# Mutating a nanobody against a nitrogen-responsive regulatory protein

The starting design is a 122-residue nanobody set against a nitrogen-responsive regulatory protein from Bacillota, possibly a single domain of it. All structures here are models, and every statement about binding is a prediction drawn from them, not a measurement.

Target sequence: MKINDELFDYFKQAGTIKHYQKNDIIYMQDDHADELCLVLKGRVRVYHITKNGDEINYDVLDKGRIFGESSLYENAYRPTTVSAINDVEIITCHLEDLYPYLSSSLDLTITLLKMFNDNCNHLTQLLKWAQTYDRFEKVAAFLYELSATNNIEKNLLFGDIPYTHQEIADSLAISRVTVTKVLNQFKDEGLISIEYGHIKVLKRDKLYEQYLSTLV

Starting nanobody: QVQLQESGGGLVQAGGSLRLSCAASGRTSSVNAMGWFRQAPGKEREFVAAVNLKRDITYNADSVKGRFTISRDNAKNTVSLQMNSLKPEDTAVYYCAAGQLLSPRAERYEYWGQGTQVTVSS

Here is the predicted structure of the unmutated complex.
């Protein structure tokens, strides 16, 4: 899933760094799709806005993730809206400005293709969870998978989950109230500890057991 | 049927401000988004700003971000466009539009006003 240092450097050379504050819209559904985007810092939310103004959340993307792949198509429009959850830095880049770098390195091209495939696999997982898991299973699976990751660049330790309740809700497309209730139950059972913006997983095996019988 | 009436256009010097208003009347219950587009002579119509009327979600084109602010009056189906730090390239006919979906695409809007001229002199 993570961009390698070489592709990261080429994005910086070919693109433009842009800064956003919490709740800024990076692009809107139906915008012309003309740039590929890479998250340098912070988190972004991917969603669409219904005619009634309801927001239907699809994903949360953090450092090293790419989005905006609809720009690969001539005369494409954005299928979703992307907004900053917190203070965000992204690189935006016309795909054509990346082409010289991609053509000169098969490894870079393969890395970019794997990153797109990782996005597809992630969305597939979210869809499977939405169709098969209840709220406890969704939160447990999310925490279980995140707690296995050690992210040196974010100074995160094994078992650390630097997400707020709202960010978990956005990632799983369920309400914050529901997430809070589930997290409090896991806390009461001794599976996790909770601080604002930070969750520590205490018993990973017990989180896995929450969804093992439904495992997809 | 929805009728849109713009007001507030005119002549202003560069660096100045104008406030446009658009009032919607008629069968407004089916209108969920309102916005502003502009068209300069010899150019294609360009998105300026729009708002979702149910949740007050707003979106501005990059060319006007930080200078223009769209807002709505909840008591009436009225939206306003506050235009600050005006530049000669902002000179255009400004059209109010209404439709179902918040969008920067003109094709998503079913109803249009007659337009109001904004002229920014140097």
């Amino acid at each position: 899933m993570k961009i390698n240092d070489e592709l990261f450097d080429y994005f910086k050379q070919a693109g433009t760094i842009k800064h956003y504050q919490k709740n800024d819209i990076i692009y809107m559904q139906d915008d012309h799709a003309d740039e590929l985007c890479l998250v340098l810092k912070g988190r972004v939310r991917v969603y669409h806005i219904t005619k009634n103004g309801d927001e239907i959340n699809y994903d949360v993307l953090d450092k090293g993730r790419i989005f905006g792949e609809s720009s690969l198509y001539e005369n494409a429009y954005r299928p979703t809206t992307v907004s900053a959850i917190n203070d965000v830095e992204i690189i935006t880049c016309h795909l054509e400005d990346l082409y010289p770098y991609l053509s000169s390195s098969l490894d870079l091209t393969i890395t970019l293709l794997k990153m797109f495939n990782d996005n597809c696999n992630h969305l597939t997982q979210l869809l499977k969870w939405a169709q098969t898991y209840d709220r406890f299973e969704k939160v447990a699976a999310f925490l279980y998978e995140l707690s296995a990751t050690n992210n040196i660049e974010k100074n995160l330790l094994f078992g650390d989950i630097p997400y707020t309740h709202q960010e978990i809700a956005d990632s799983l497309a369920i309400s914050r109230v529901t997430v809070t209730k589930v997290l409090n139950q896991f806390k009461d059972e001794g599976l996790i500890s909770i601080e604002y913006g930070h969750i520590k997983v205490l018993k990973r095996d017990k989180l896995y057991e929450q969804y093992l019988s439904t495992l997809v | 049927q929805v009728q849109l009436q713009e007001s507030g256009g005119g002549l202003v010097q560069a660096g100045g401000s104008l406030r446009l208003s658009c009032a919607a009347s008629g069968r407004t219950s089916s209108v969920n988004a309102m916005g502003w587009f502009r068209q300069a002579p010899g150019k294609e119509r360009e998105f300026v700003a729009a708002v979702n009327l149910k949740r007050d979600i707003t979106y501005n084109a990059d060319s006007v971000k930080g200078r223009f602010t769209i807002s709505r009056d909840n008591a009436k189906n009225t939206v306003s466009l506050q235009m600050n730090s005006l530049k000669p390239e902002d000179t255009a006919v400004y059209y109010c539009a209404a439709g179902q979906l918040l969008s920067p695409r003109a094709e998503r809007y079913e109803y249009w006003g007659q337009g109001t001229q904004v002229t920014v002199s140097s």

Numbering runs sequentially along each chain. The nanobody's CDR2 lies along the target's I49 to D54 segment: binder N52 hydrogen-bonds to the K51 backbone, R55 forms a salt bridge with D54, and I57 rests against I49 and G53. Binder Y59 reaches across to target I25, M28 and D31. In CDR3, L101 touches target K51 and L102 touches M28, while S103, P104, R105 and R108 gather around target D30.

## Candidate 1

CDR2 takes three mutations, K to N at position 54, I to H at 57 and Y to F at 59, and the candidate is predicted to bind more weakly. The nanobody adopts a different pose. Its H57 and F59 leave the I49 and M28 surface for the region around target P100, and N54 has no steady partner. No single mutation can be blamed for the move.

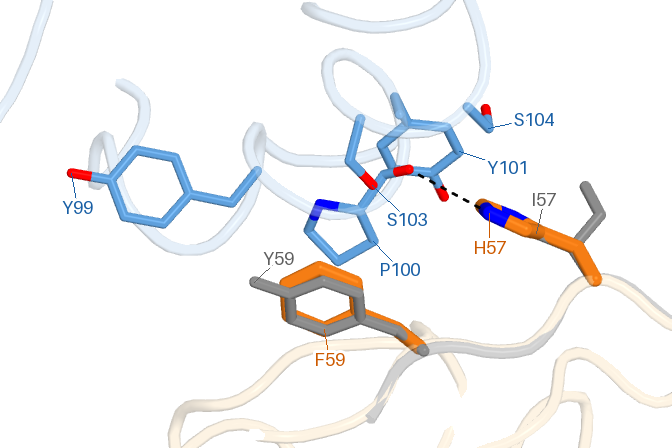
Y to F at 59 and I to H at 57 near target Y99, P100, S103 and S104, with the old binder laid onto the new pose (old side chains gray, new ones orange, target residues blue). Each close-up shows one of several predicted models, with close polar atoms joined by dashes; a bond that most other predictions lack is treated as absent in the text.

## Candidate 2

Combining R to Y at position 55 and Y to L at 59 in CDR2 with S to F at 103 in CDR3 gives a large predicted loss. The model finds no reliable placement. The mutations remove side chains that made polar bonds to target D54, D31 and D30, respectively, which may be too much to give up at once.

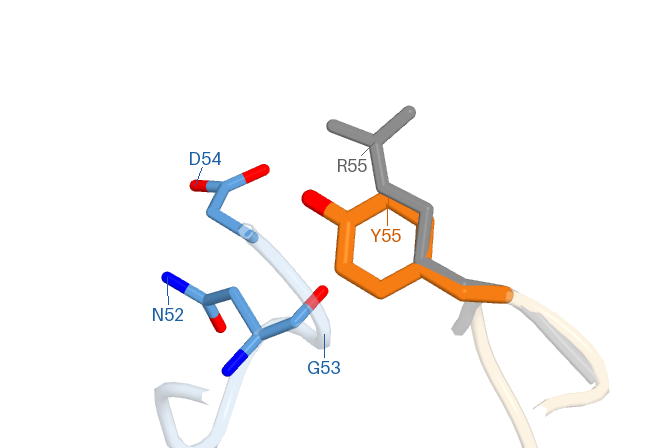
R to Y at 55, laid onto the parent's pose beside target N52, G53 and D54.

## Candidate 3

N to H at position 52, R to D at 55 and I to L at 57, all in CDR2, are together disfavored by the calculation. The pose becomes uncertain. Putting an acid where R55 paired with target D54 is a plausible cause, though the contacts with target K51 and I49 could also be affected.

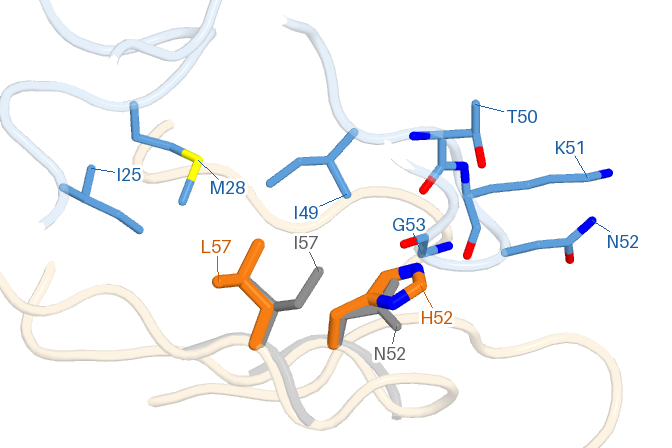
I to L at 57 and N to H at 52, laid onto the parent's pose near target I49, K51 and G53.

## Candidate 4

With R to G at position 55 in CDR2, plus Q to R at 100 and P to T at 104 in CDR3, the nanobody is predicted to bind far worse. No dependable complex emerges. Glycine cannot bridge to target D54, arginine brings positive charge near target K51, and threonine replaces a rigid ring lying against D30 and D31. Any of these could contribute.

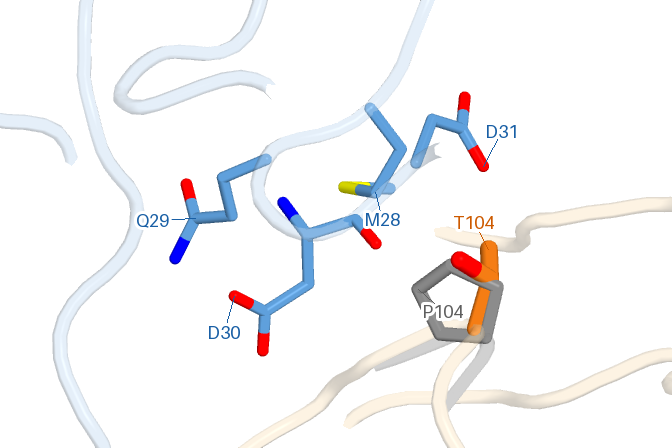
P to T at 104, laid onto the parent's pose beside target M28, Q29, D30 and D31.

## Candidate 5

CDR2 receives K to N at position 54, R to K at 55 and I to H at 57, for a predicted gain. Binder N54 still touches target N52 and adds a hydrogen bond to the K51 backbone. K55 preserves the salt bridge with D54. H57 keeps isoleucine's contacts, reaches target E55 and hydrogen-bonds to the G53 backbone. The new backbone bonds probably outweigh a lost packing contact between binder Y59 and target D31, but the credit belongs to the set. This becomes the parent sequence.

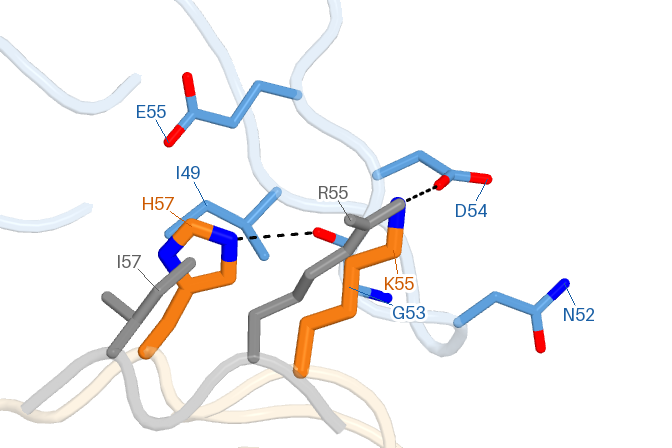
I to H at 57 and R to K at 55 beside target I49, G53, D54 and E55.

## Candidate 6

Q to E at position 100 in CDR3 is predicted to bind worse. Glutamine only grazes target K51, and one might expect an acid to pair with that lysine. Instead, glutamate finds no steady partner and the pose changes, so the parent sequence stays.

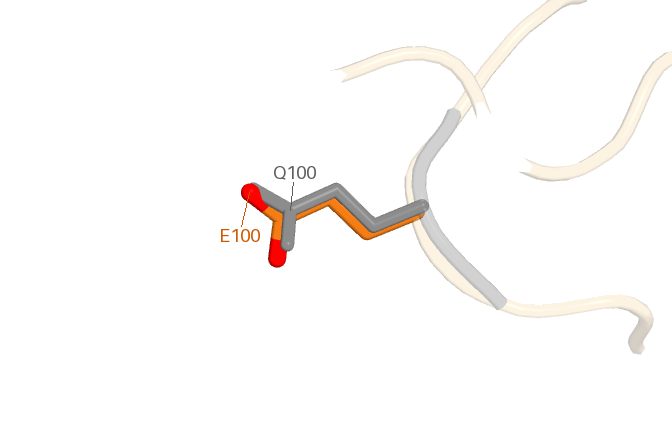
Q to E at 100, with the old binder laid onto the new pose and no target residue close enough to draw.

## Candidate 7

The calculation favors N to H at position 52 in CDR2. Histidine retains asparagine's hydrogen bond to the target K51 backbone, adds one to the G53 backbone, and lies against target N52 and G53. A ring with polar nitrogens seems well suited to this turn. Binder Q100 now hydrogen-bonds to K51, while binder N54 and CDR1's N32 lose their contacts. The mutation, also part of candidate 3, joins the parent sequence.

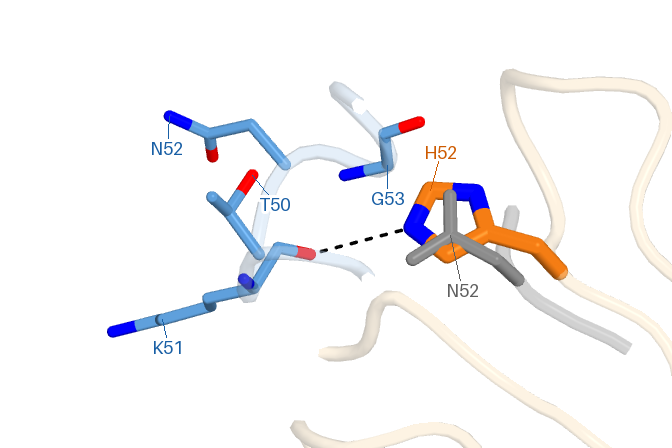
N to H at 52 beside target T50, K51, N52 and G53.

## Candidate 8

P to W at position 104 in CDR3 brings a large predicted loss. Proline fits against target D30 and D31, whereas the tryptophan variant cannot be placed reliably. The indole may be too bulky, or the loop may need proline's constrained backbone.

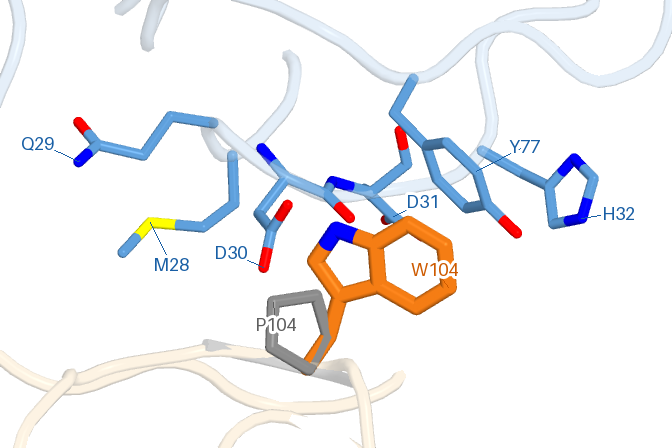
P to W at 104, laid onto the parent's pose near target M28, D30, D31 and Y77.

## Candidate 9

L to Q at position 102, also in CDR3, is strongly disfavored by the calculation. Leucine makes a nonpolar contact with target M28, and with glutamine the pose is unresolved. A polar amide probably suits this greasy spot poorly, although leucine may also support the loop itself.

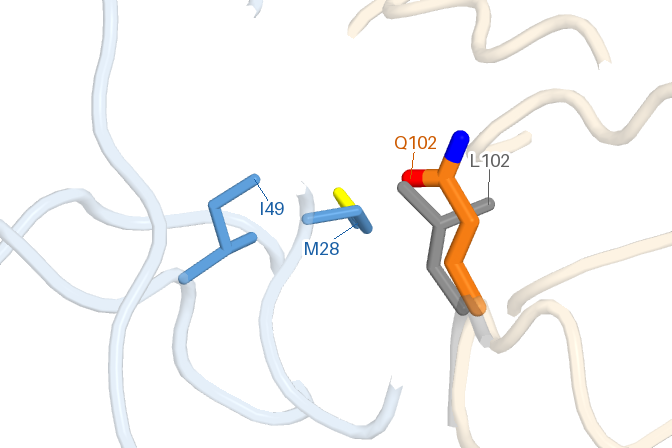
L to Q at 102, laid onto the parent's pose near target M28 and I49.

## Candidate 10

With Y to F at position 59 in CDR2, the nanobody is predicted to bind more tightly. Removing the hydroxyl sacrifices a hydrogen bond to target D31, but the ring keeps I25 and M28 and gains Q29 and I49. It apparently settles better into this largely hydrophobic patch. Framework F47 of the binder now touches M28, and L102 no longer does. The mutation is carried forward, having fared differently here than in candidate 1, where its companions and background were different.

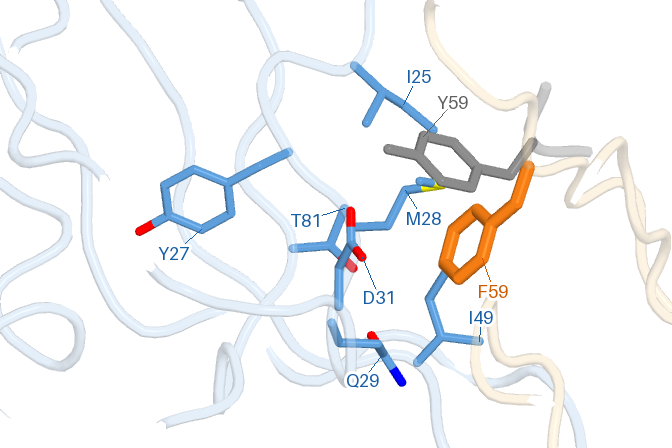
Y to F at 59 among target I25, M28, Q29, D31 and I49.

## Candidate 11

F to L at position 59 is predicted to bind far more weakly. The model no longer settles on a pose. Leucine is hydrophobic too, so the likely explanation is shape: spanning target I25, M28, Q29 and I49 seems to take a broad, flat ring.

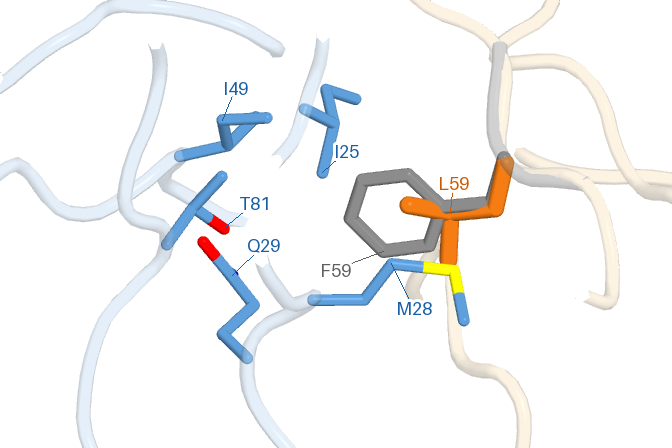
F to L at 59, laid onto the parent's pose among target I25, M28, Q29 and I49.

## Candidate 12

N to E at position 54 and H to I at 57 in CDR2, with L to R at 101 in CDR3, produce a large predicted loss. No trustworthy pose remains. Binder N54 had no steady contact to lose, but isoleucine cannot make histidine's side-chain hydrogen bonds near target G53, and arginine puts a like charge where leucine touched target K51. Their effects cannot be separated.

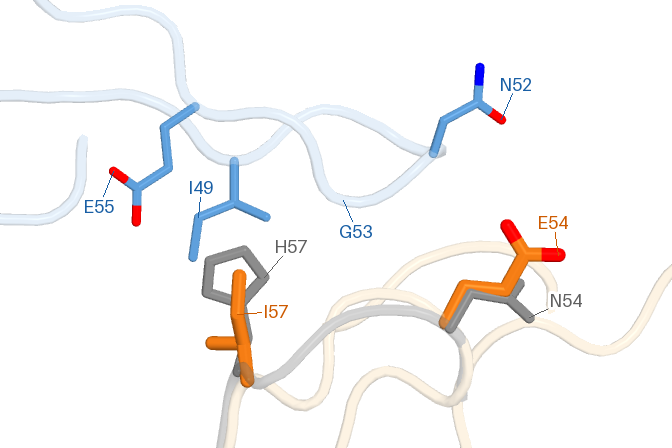
H to I at 57 and N to E at 54, laid onto the parent's pose near target I49, N52, G53 and E55.

## Candidate 13

H to F at position 52 in CDR2, together with L to Q at 102 and S to I at 103 in CDR3, is predicted to bind much worse. The placement is again uncertain. Phenylalanine lacks polar atoms for the target K51 and G53 backbone, and isoleucine lacks serine's hydroxyl for D30. Binder L102 now only brushes target I49, but its mutation was costly alone in candidate 9.

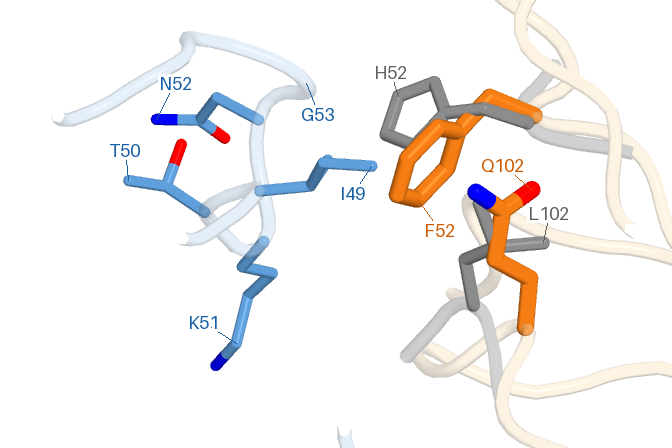
H to F at 52 and L to Q at 102, laid onto the parent's pose near target I49, K51, N52 and G53.

## Candidate 14

The calculation strongly disfavors Q to D at position 100 in CDR3. Glutamine's hydrogen bond to target K51 disappears, aspartate makes no lasting contact, and binder H52 loses touch with target N52. Since the longer glutamate also found no partner, charge may matter more than reach.

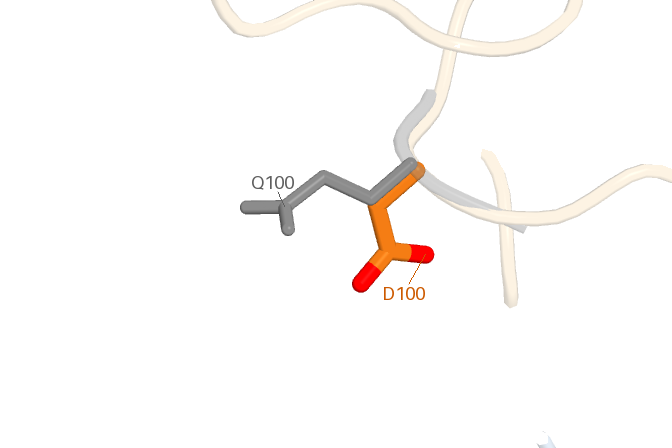
Q to D at 100, with the old binder laid onto the new pose and no target residue close enough to draw.

## Candidate 15

Three CDR3 mutations, P to Y at position 104, R to E at 105 and R to H at 108, give a large predicted loss. The complex cannot be modeled with confidence. Both arginines formed salt bridges with target D30, and R105 also touched Y77. Losing them, adding an acid and replacing proline with a bulky ring could each do harm.

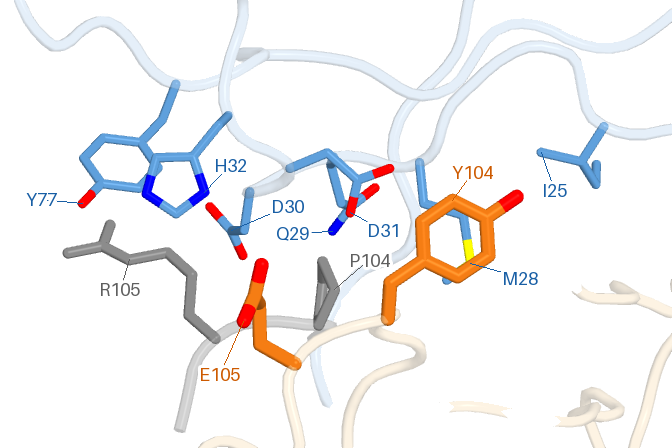
P to Y at 104 and R to E at 105 near target M28, D30, D31 and Y77.

## What the predictions favor

The best design is candidate 10, which has a confidently modeled interface and is predicted to bind far better than the start. It carries N to H at 52, K to N at 54, R to K at 55, I to H at 57 and Y to F at 59.

Final nanobody: QVQLQESGGGLVQAGGSLRLSCAASGRTSSVNAMGWFRQAPGKEREFVAAVHLNKDHTFNADSVKGRFTISRDNAKNTVSLQMNSLKPEDTAVYYCAAGQLLSPRAERYEYWGQGTQVTVSS

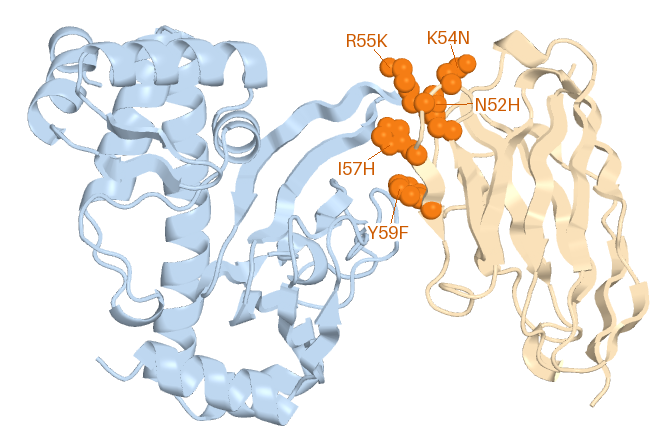
The whole final complex, with the target pale blue, the binder pale orange and the side chains that differ from the start as orange spheres.

Along the target's K51 to E55 turn, the predictions favor side chains that hydrogen-bond to exposed backbone, namely histidine at binder positions 52 and 57, with a positive charge at 55 facing D54. The evidence is direct for 52, whereas 55 and 57 changed only in combinations. Position 54 ends with no steady contact.

On the target's I25, M28 and I49 patch, the models prefer phenylalanine at 59 to tyrosine, and strongly to leucine. Around target D30, the best design keeps S103, a compact P104 and the arginines at 105 and 108, although only the proline was tested alone. Beside target K51, it keeps a neutral Q100 and L101.

The predictions argue against acids at 100, glutamine in place of L102, bulky aromatics at 104 and, less directly, any loss of the positive charges facing target D30 and D54.